# Substitutions in a minibinder against a cyanobacterial nucleotidyl transferase domain

The target was a polymerase nucleotidyl transferase domain-containing protein from Cyanobacteriota.

Target sequence: MLRWPEPHQVLRQVETWAAEQAARVPSLERVAVFGSYGRGQAGVGSDLDLLLIDAHASGSQQERLLLWPLERLPLSCDALVLTPAEHSALLAEGSRFAGELRRDVRWVWPRRS

Starting minibinder sequence: MFAFFLALYLRFAGSPRARRLIERYRDRFYDRSRRIGDRESRRRFKRRFRRGLRTALAEVLAAQ

Computed backbone of the complex, before any changes:
Amino acid sequence: MLRWPEPHQVLRQVETWAAEQAARVPSLERVAVFGSYGRGQAGVGSDLDLLLIDAHASGSQQERLLLWPLERLPLSCDALVLTPAEHSALLAEGSRFAGELRRDVRWVWPRRS
Amino acid sequence: MFAFFLALYLRFAGSPRARRLIERYRDRFYDRSRRIGDRESRRRFKRRFRRGLRTALAEVLAAQ
């Protein structure tokens, strides 16, 4: 019997993946999920939407994504890779996207106890 | 798909028309996609939808 992974299992896998990437790429500062997983509304067939904050990110999103092995994650995944300055600028815009990001982002790495 | 739309939105910061188009397509995507439960149908829908948005964006940019 096939089972769809529970959302908290997916979030744990994202956290583990992020820690592995951070060990490999020290400029990685933070990783979040957003979209349906960030809202807690993920269901069967939901994609994973990641936000990566990388201090040294440069080039197009397509070029940035070559650094990150998203295929190791358990679900189909889209990602956005931003520098800290780009992330701050996006949040400062008053756009619907900025509002959605503020509401839906769930930071999964680094852990803070 | 949220990250896909946001990446395009950021890319087209200098074009309010392109940004409005991206926002409209995002809303249309989520309205339509909630009715698709089959994984293969969802994959085909996403592929067609991305292509349609890219074509529409190309038309907006050509008019500038």

All structures and outcomes below were computed, and none was confirmed by experiment.

## F2R + R43E

Binder Phe2, in helix 1, lay against target Phe34, Gly35 and Arg39, while binder Arg43, in helix 3, had no lasting partner. F2R + R43E yielded a binder predicted to grip the target more firmly than the starting design, and both substitutions were kept.

Arg2 still touched target Phe34 and formed a salt bridge with Glu100, despite the like charge of target Arg39 nearby. Glu43 hydrogen-bonded to target Ser76, although it sat close to the acidic Asp47. The new polar pairings probably outweighed these repulsions, but neither substitution was tested alone.

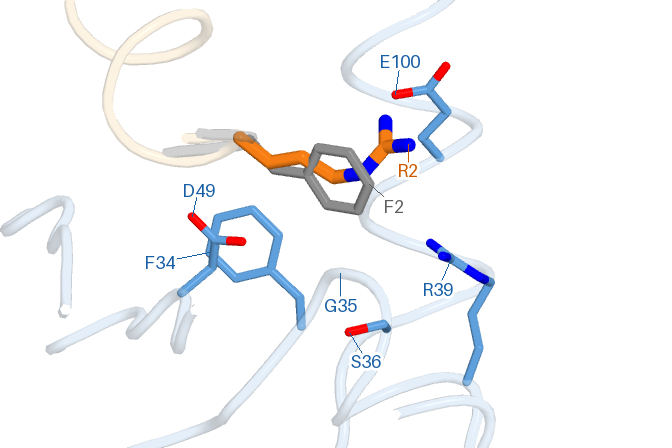
F2R, with the old side chain in gray, the new one in orange and target residues, including Phe34, Arg39, Asp49 and Glu100, in blue. Here and below, any dashes link polar atoms that lie close in one sampled model; the discussion ignores those that don't recur across predictions.

## I22R

Binder Ile22, in helix 2, only grazed target Phe97. With I22R, predicted binding came out far weaker than for the best design so far. The variant could not be placed reliably on the target. A long, charged side chain may have been poorly tolerated beside the aromatic ring, or may have disturbed the binder's own packing.

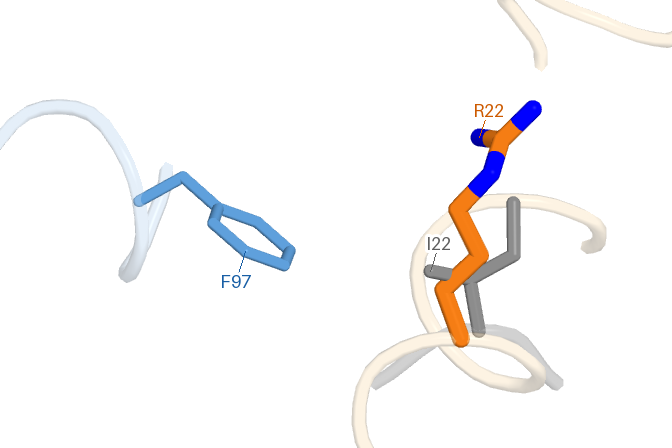
I22R beside target Phe97, with the variant laid onto the earlier design's pose.

## R2P + R42P

Binder Arg2 paired with target Glu100 and made a backbone hydrogen bond to Asp49, while binder Arg42, in helix 3, bonded to the backbone of target Gly45. Modeling suggested that, upon R2P + R42P, the binder lost affinity.

Pro2 rested against target Phe34 and Asp49 without either polar interaction, and Pro42 scarcely reached Gly45. Proline has neither a charge nor an amide hydrogen to donate, which could have been costly at either site.

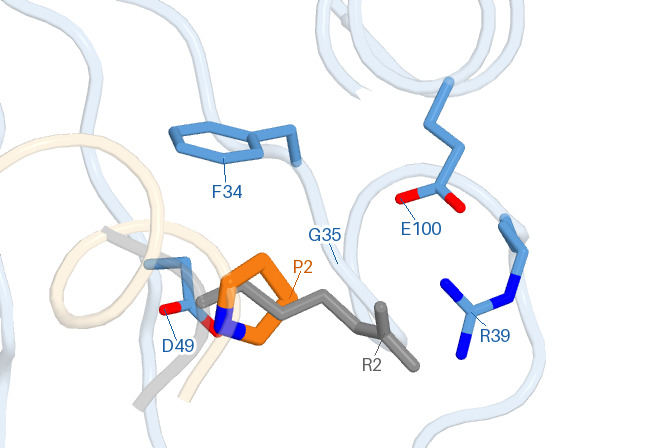
R2P among target Phe34, Gly35, Arg39, Asp49 and Glu100.

## R26Y

Binder Arg26, in helix 2, touched target Phe97 and formed a salt bridge with Glu100, but lay near the positive Arg96. R26Y gave a binder expected to hold the target about as firmly as the best design so far, and it was not adopted.

Tyr26 contacted all three target residues and hydrogen-bonded to Glu100. Relief from repulsion may have roughly balanced the loss of the salt bridge.

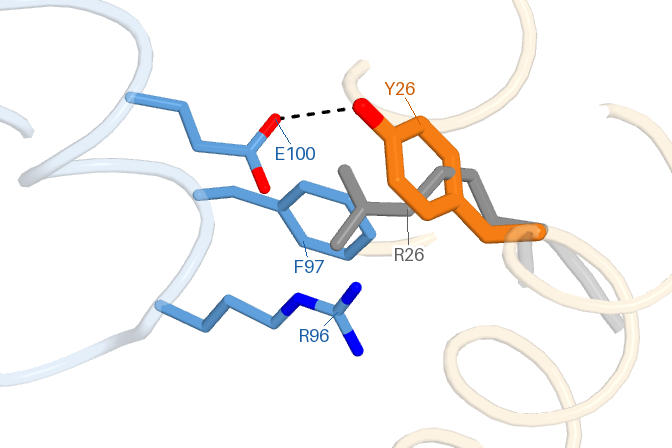
R26Y with target Arg96, Phe97 and Glu100.

## R26D

R26D reversed the charge of the same binder arginine, beside target Arg96, Phe97 and Glu100. Computed binding came out stronger, and this variant became the best design so far.

Asp26 formed a salt bridge with target Arg96 and still touched Phe97. Binder Glu23 gained a backbone hydrogen bond to Arg96, and binder Ile22 settled against Phe97. Given the neutral result with tyrosine, attracting Arg96 appeared to be worth more than merely ceasing to repel it.

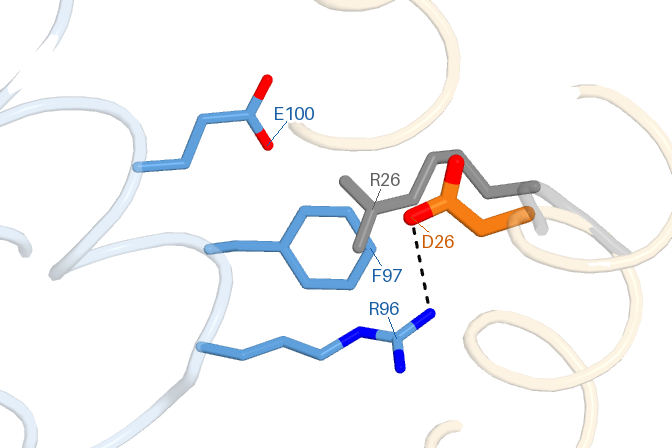
R26D with target Arg96, Phe97 and Glu100.

## K46R

Binder Lys46, in helix 3, lay against target Asp47 and formed a salt bridge with it. Modeling suggested that K46R cost the binder a great deal of affinity.

Arg46 kept the salt bridge but not the close packing, and binder Met1 lost its backbone hydrogen bonds to target Asp47 and Asp49. In this sequence context, the bulkier guanidinium group may have unsettled the binder's N-terminus, which shared the same acidic partner.

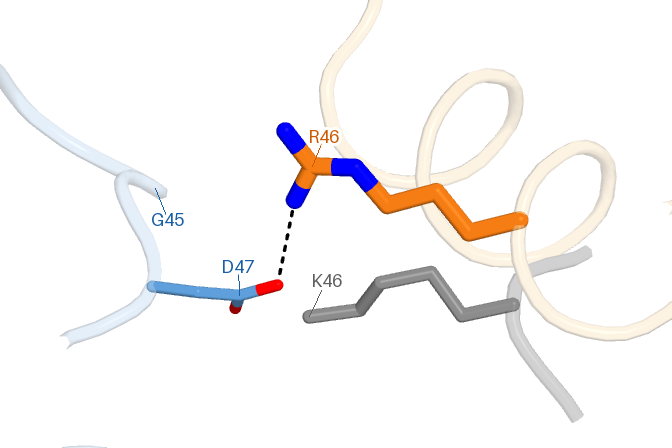
K46R near target Gly45 and Asp47.

## A7S + K46R

Binder Ala7, in helix 1, touched target Gln61, and binder Lys46 paired with target Asp47. A7S + K46R produced a binder predicted to grip less firmly than the best design so far.

Ser7 stayed against Gln61. Arg46 retained both the packing and the salt bridge at Asp47 and added a hydrogen bond to the backbone of target Gly45. This fuller engagement may explain why the loss was milder than with K46R alone, though the contacts did not explain the loss itself.

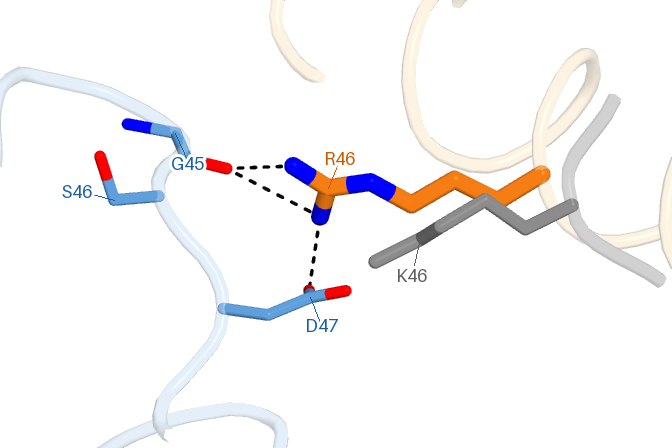
K46R with target Gly45, Ser46 and Asp47.

## L6A + A7S

Binder Leu6, in helix 1, reached into a hydrophobic patch formed by target Phe34, Leu80, Leu90, Phe97 and Leu101, and its neighbor Ala7 met target Gln61. With L6A + A7S, modeled binding was far weaker than for the best design so far.

Ala6 reached only Phe97, while Ser7 remained on Gln61. Reduced nonpolar contact together with serine's lower helix propensity may have loosened helix 1, but the loss could not be assigned to either substitution.

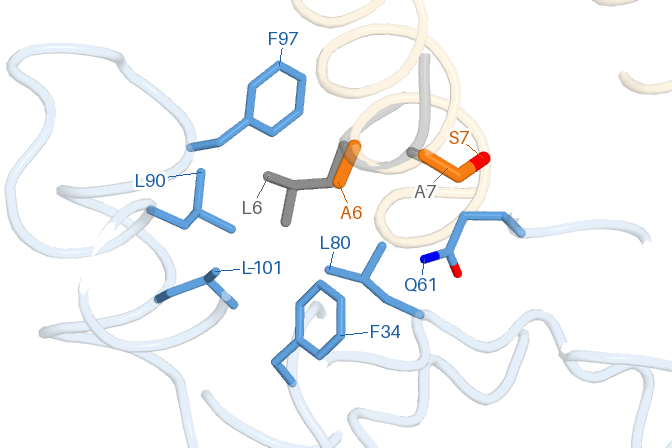
L6A + A7S with target Phe34, Gln61, Leu80, Leu90, Phe97 and Leu101.

## Y9W + K46R

Binder Tyr9, in helix 1, leaned on target Ser95 and Phe97, and binder Lys46 held target Asp47. Upon Y9W + K46R, predicted affinity fell sharply.

Trp9 extended its contacts to target Glu93, and Arg46 bonded to target Gly45 and Asp47. However, the binder shifted, and its Leu10, Ile22 and Glu23 lost their packing against target Leu90, Phe97 and Arg96, respectively. The larger indole ring may have displaced these neighbors, although K46R could also have contributed.

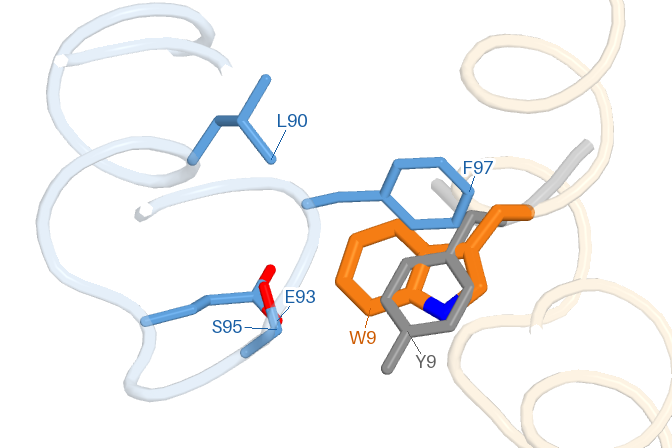
Y9W beside target Leu90, Glu93, Ser95 and Phe97.

## R2F + R50K

Binder Arg2 formed a salt bridge with target Glu100, and binder Arg50, in helix 3, formed another with target Asp78. R2F + R50K yielded a binder with a much looser predicted grip than the best design so far.

Phe2 lay against target Phe34, Phe97 and Glu100, while the shorter Lys50 hardly reached Asp78. The disappearance of both salt bridges was the likely cause, with the share of each unknown.

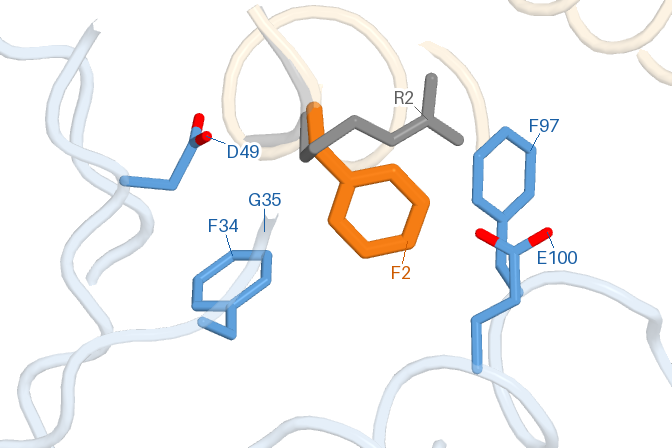
R2F among target Phe34, Gly35, Asp49, Phe97 and Glu100.

## A3K + D27S

Binder Ala3, in helix 1, nestled among target Phe34, Asp49, Asp78 and Ala79, and binder Asp27, in helix 2, paired with target Arg96. With A3K + D27S, computed binding came out far weaker than for the best design so far.

No dependable bound arrangement emerged. Lysine was probably too large for the alanine's niche despite the surrounding acids, and serine could not supply the charge that had complemented Arg96.

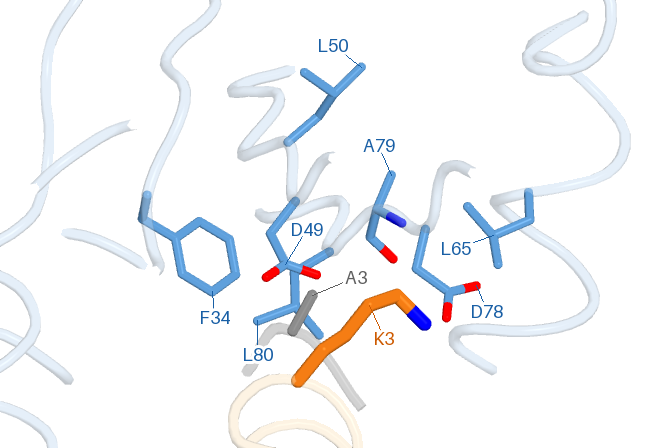
A3K with target residues including Phe34, Asp49, Asp78 and Ala79.

## S33I

Binder Ser33, in helix 2, made no persistent contact with the target. Modeling suggested that, upon S33I, the binder lost much of its affinity.

Ile33 had no steady partner either, and the only change at the interface brought binder Arg2 near target Arg39. The contacts offered little explanation for so large an effect, which may have arisen within the binder's own fold.

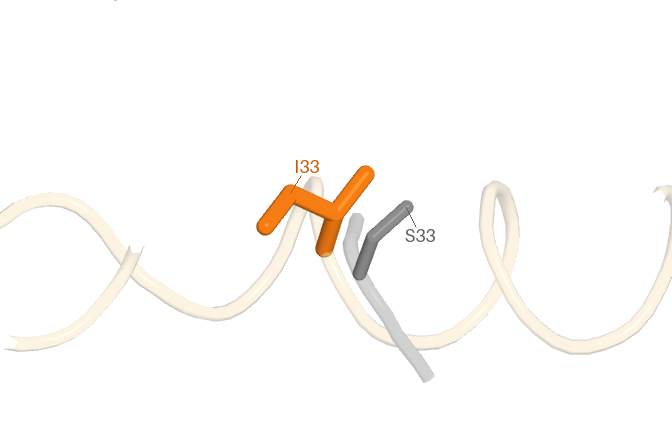
S33I, with no target residue close enough to be drawn.

## Y9W

Binder Tyr9, resting on target Ser95 and Phe97, was next replaced on its own. Y9W gave a binder expected to hold far less firmly than the best design so far.

Trp9 again reached target Glu93, and binder Ile22 and Glu23 again lost their packing against target Phe97 and Arg96. Binder Arg2 also came close to target Arg39 and Arg96. Tryptophan alone was thus enough for a large predicted loss, plausibly because its bulk kept helix 2 from seating.

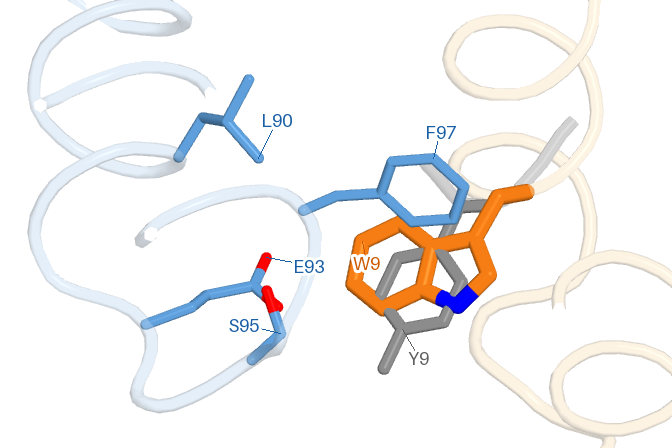
Y9W with target Leu90, Glu93, Ser95 and Phe97.

## I22K + D26Y

Binder Ile22 and Asp26 both touched target Phe97, and Asp26 also paired with target Arg96. With I22K + D26Y, predicted binding was much weaker than for the best design so far.

The binder's position was too uncertain for contacts to be read. The result echoed I22R, suggesting that position 22 tolerated positive side chains poorly, but tyrosine also removed the charge facing Arg96.

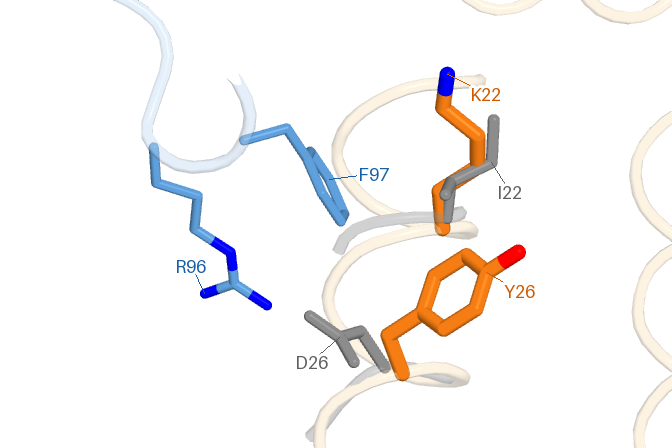
I22K + D26Y near target Arg96 and Phe97, with the variant laid onto the earlier design's pose.

## L6A + S15N

Binder Leu6 occupied the target's hydrophobic patch around Phe34, Leu80 and Phe97, while binder Ser15, in the loop after helix 1, had no regular target contact. Modeling suggested that, upon L6A + S15N, the binder gained affinity, and both substitutions were carried forward.

Ala6 only brushed Leu80 and Phe97, and Asn15 found no lasting partner. Binder Arg2 gained packing against target Glu100, while binder Asp26 left Phe97. These changes did not readily explain the gain. Since L6A had fared badly alongside A7S, the accompanying substitution evidently mattered, perhaps through the shape of the helix or loop.

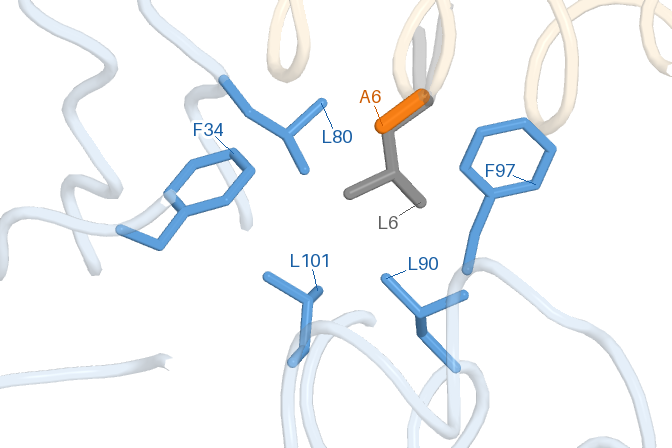
L6A with target Phe34, Leu80, Leu90, Phe97 and Leu101.

## R39P + K46R

The binder's own Arg39, in helix 3, touched target Trp4, and binder Lys46 paired with target Asp47. R39P + K46R yielded a binder predicted to grip more firmly than the best design so far, and both substitutions were retained.

Pro39 fitted against target Trp4, Val44 and Gly45. Arg46 lay against Asp47 with the salt bridge intact, and both it and binder Arg42 hydrogen-bonded to the backbone of Gly45. The compact, rigid proline may have seated helix 3 in a way that suited Arg46, which had previously appeared only in poorer variants. R39P was not tested alone.

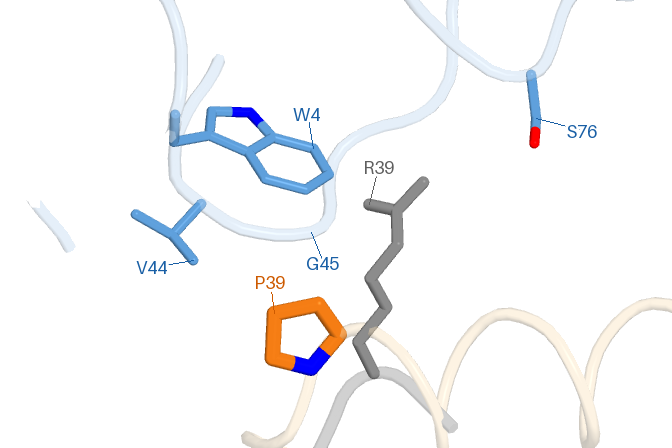
R39P with target Trp4, Val44, Gly45 and Ser76.

## The resulting design

The R39P + K46R variant was the best overall, with far stronger predicted binding than the start. In all, it carried F2R + L6A + S15N + R26D + R39P + R43E + K46R.

Final sequence: MRAFFAALYLRFAGNPRARRLIERYDDRFYDRSRRIGDPESRERFRRRFRRGLRTALAEVLAAQ

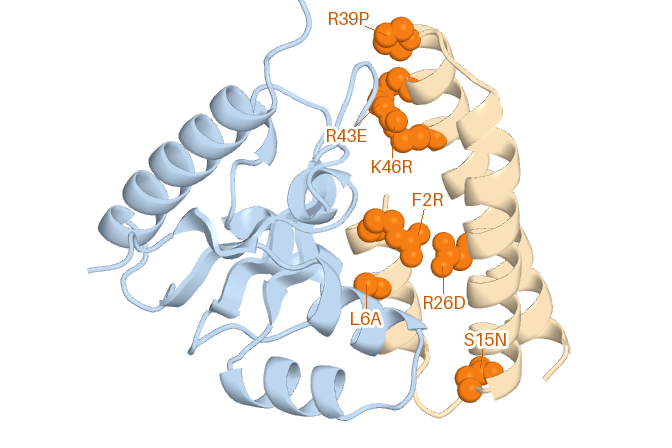
The final complex, with the target in pale blue, the binder in pale orange and the side chains that differ from the start as orange spheres.

## What the target wants from a binder

In helix 1, the predictions favored an N-terminal backbone hydrogen-bonded to target Asp47, Asp49 and Asp78, an arginine at binder position 2 to reach target Glu100, and small alanines at positions 3 and 7. Binder Phe5, Tyr9 and Leu10 covered the nonpolar surface of target Phe97, Leu80 and Leu90. Position 6 could be as small as alanine, at least alongside binder Asn15.

In helix 2, they favored a hydrophobic Ile22 against target Phe97 and acidic residues at positions 26 and 27 facing target Arg96, with binder Arg19 paired to target Glu93. R26D was the only improvement traced to a single substitution.

In helix 3, the preferred arrangement combined Pro39 against target Trp4 with Arg42 and Arg46 at the target loop containing Gly45 and Asp47. Binder Glu43 bonded to target Ser76, and binder Arg50 paired with target Asp78.

The predictions disfavored tryptophan at binder position 9, positive charge at 22, isoleucine at 33, and Arg46 in every variant lacking Pro39. Lysine at 3 or 50, serine at 7 or 27, and proline at 2 or 42 also appeared only in poorer variants, although always alongside a second substitution.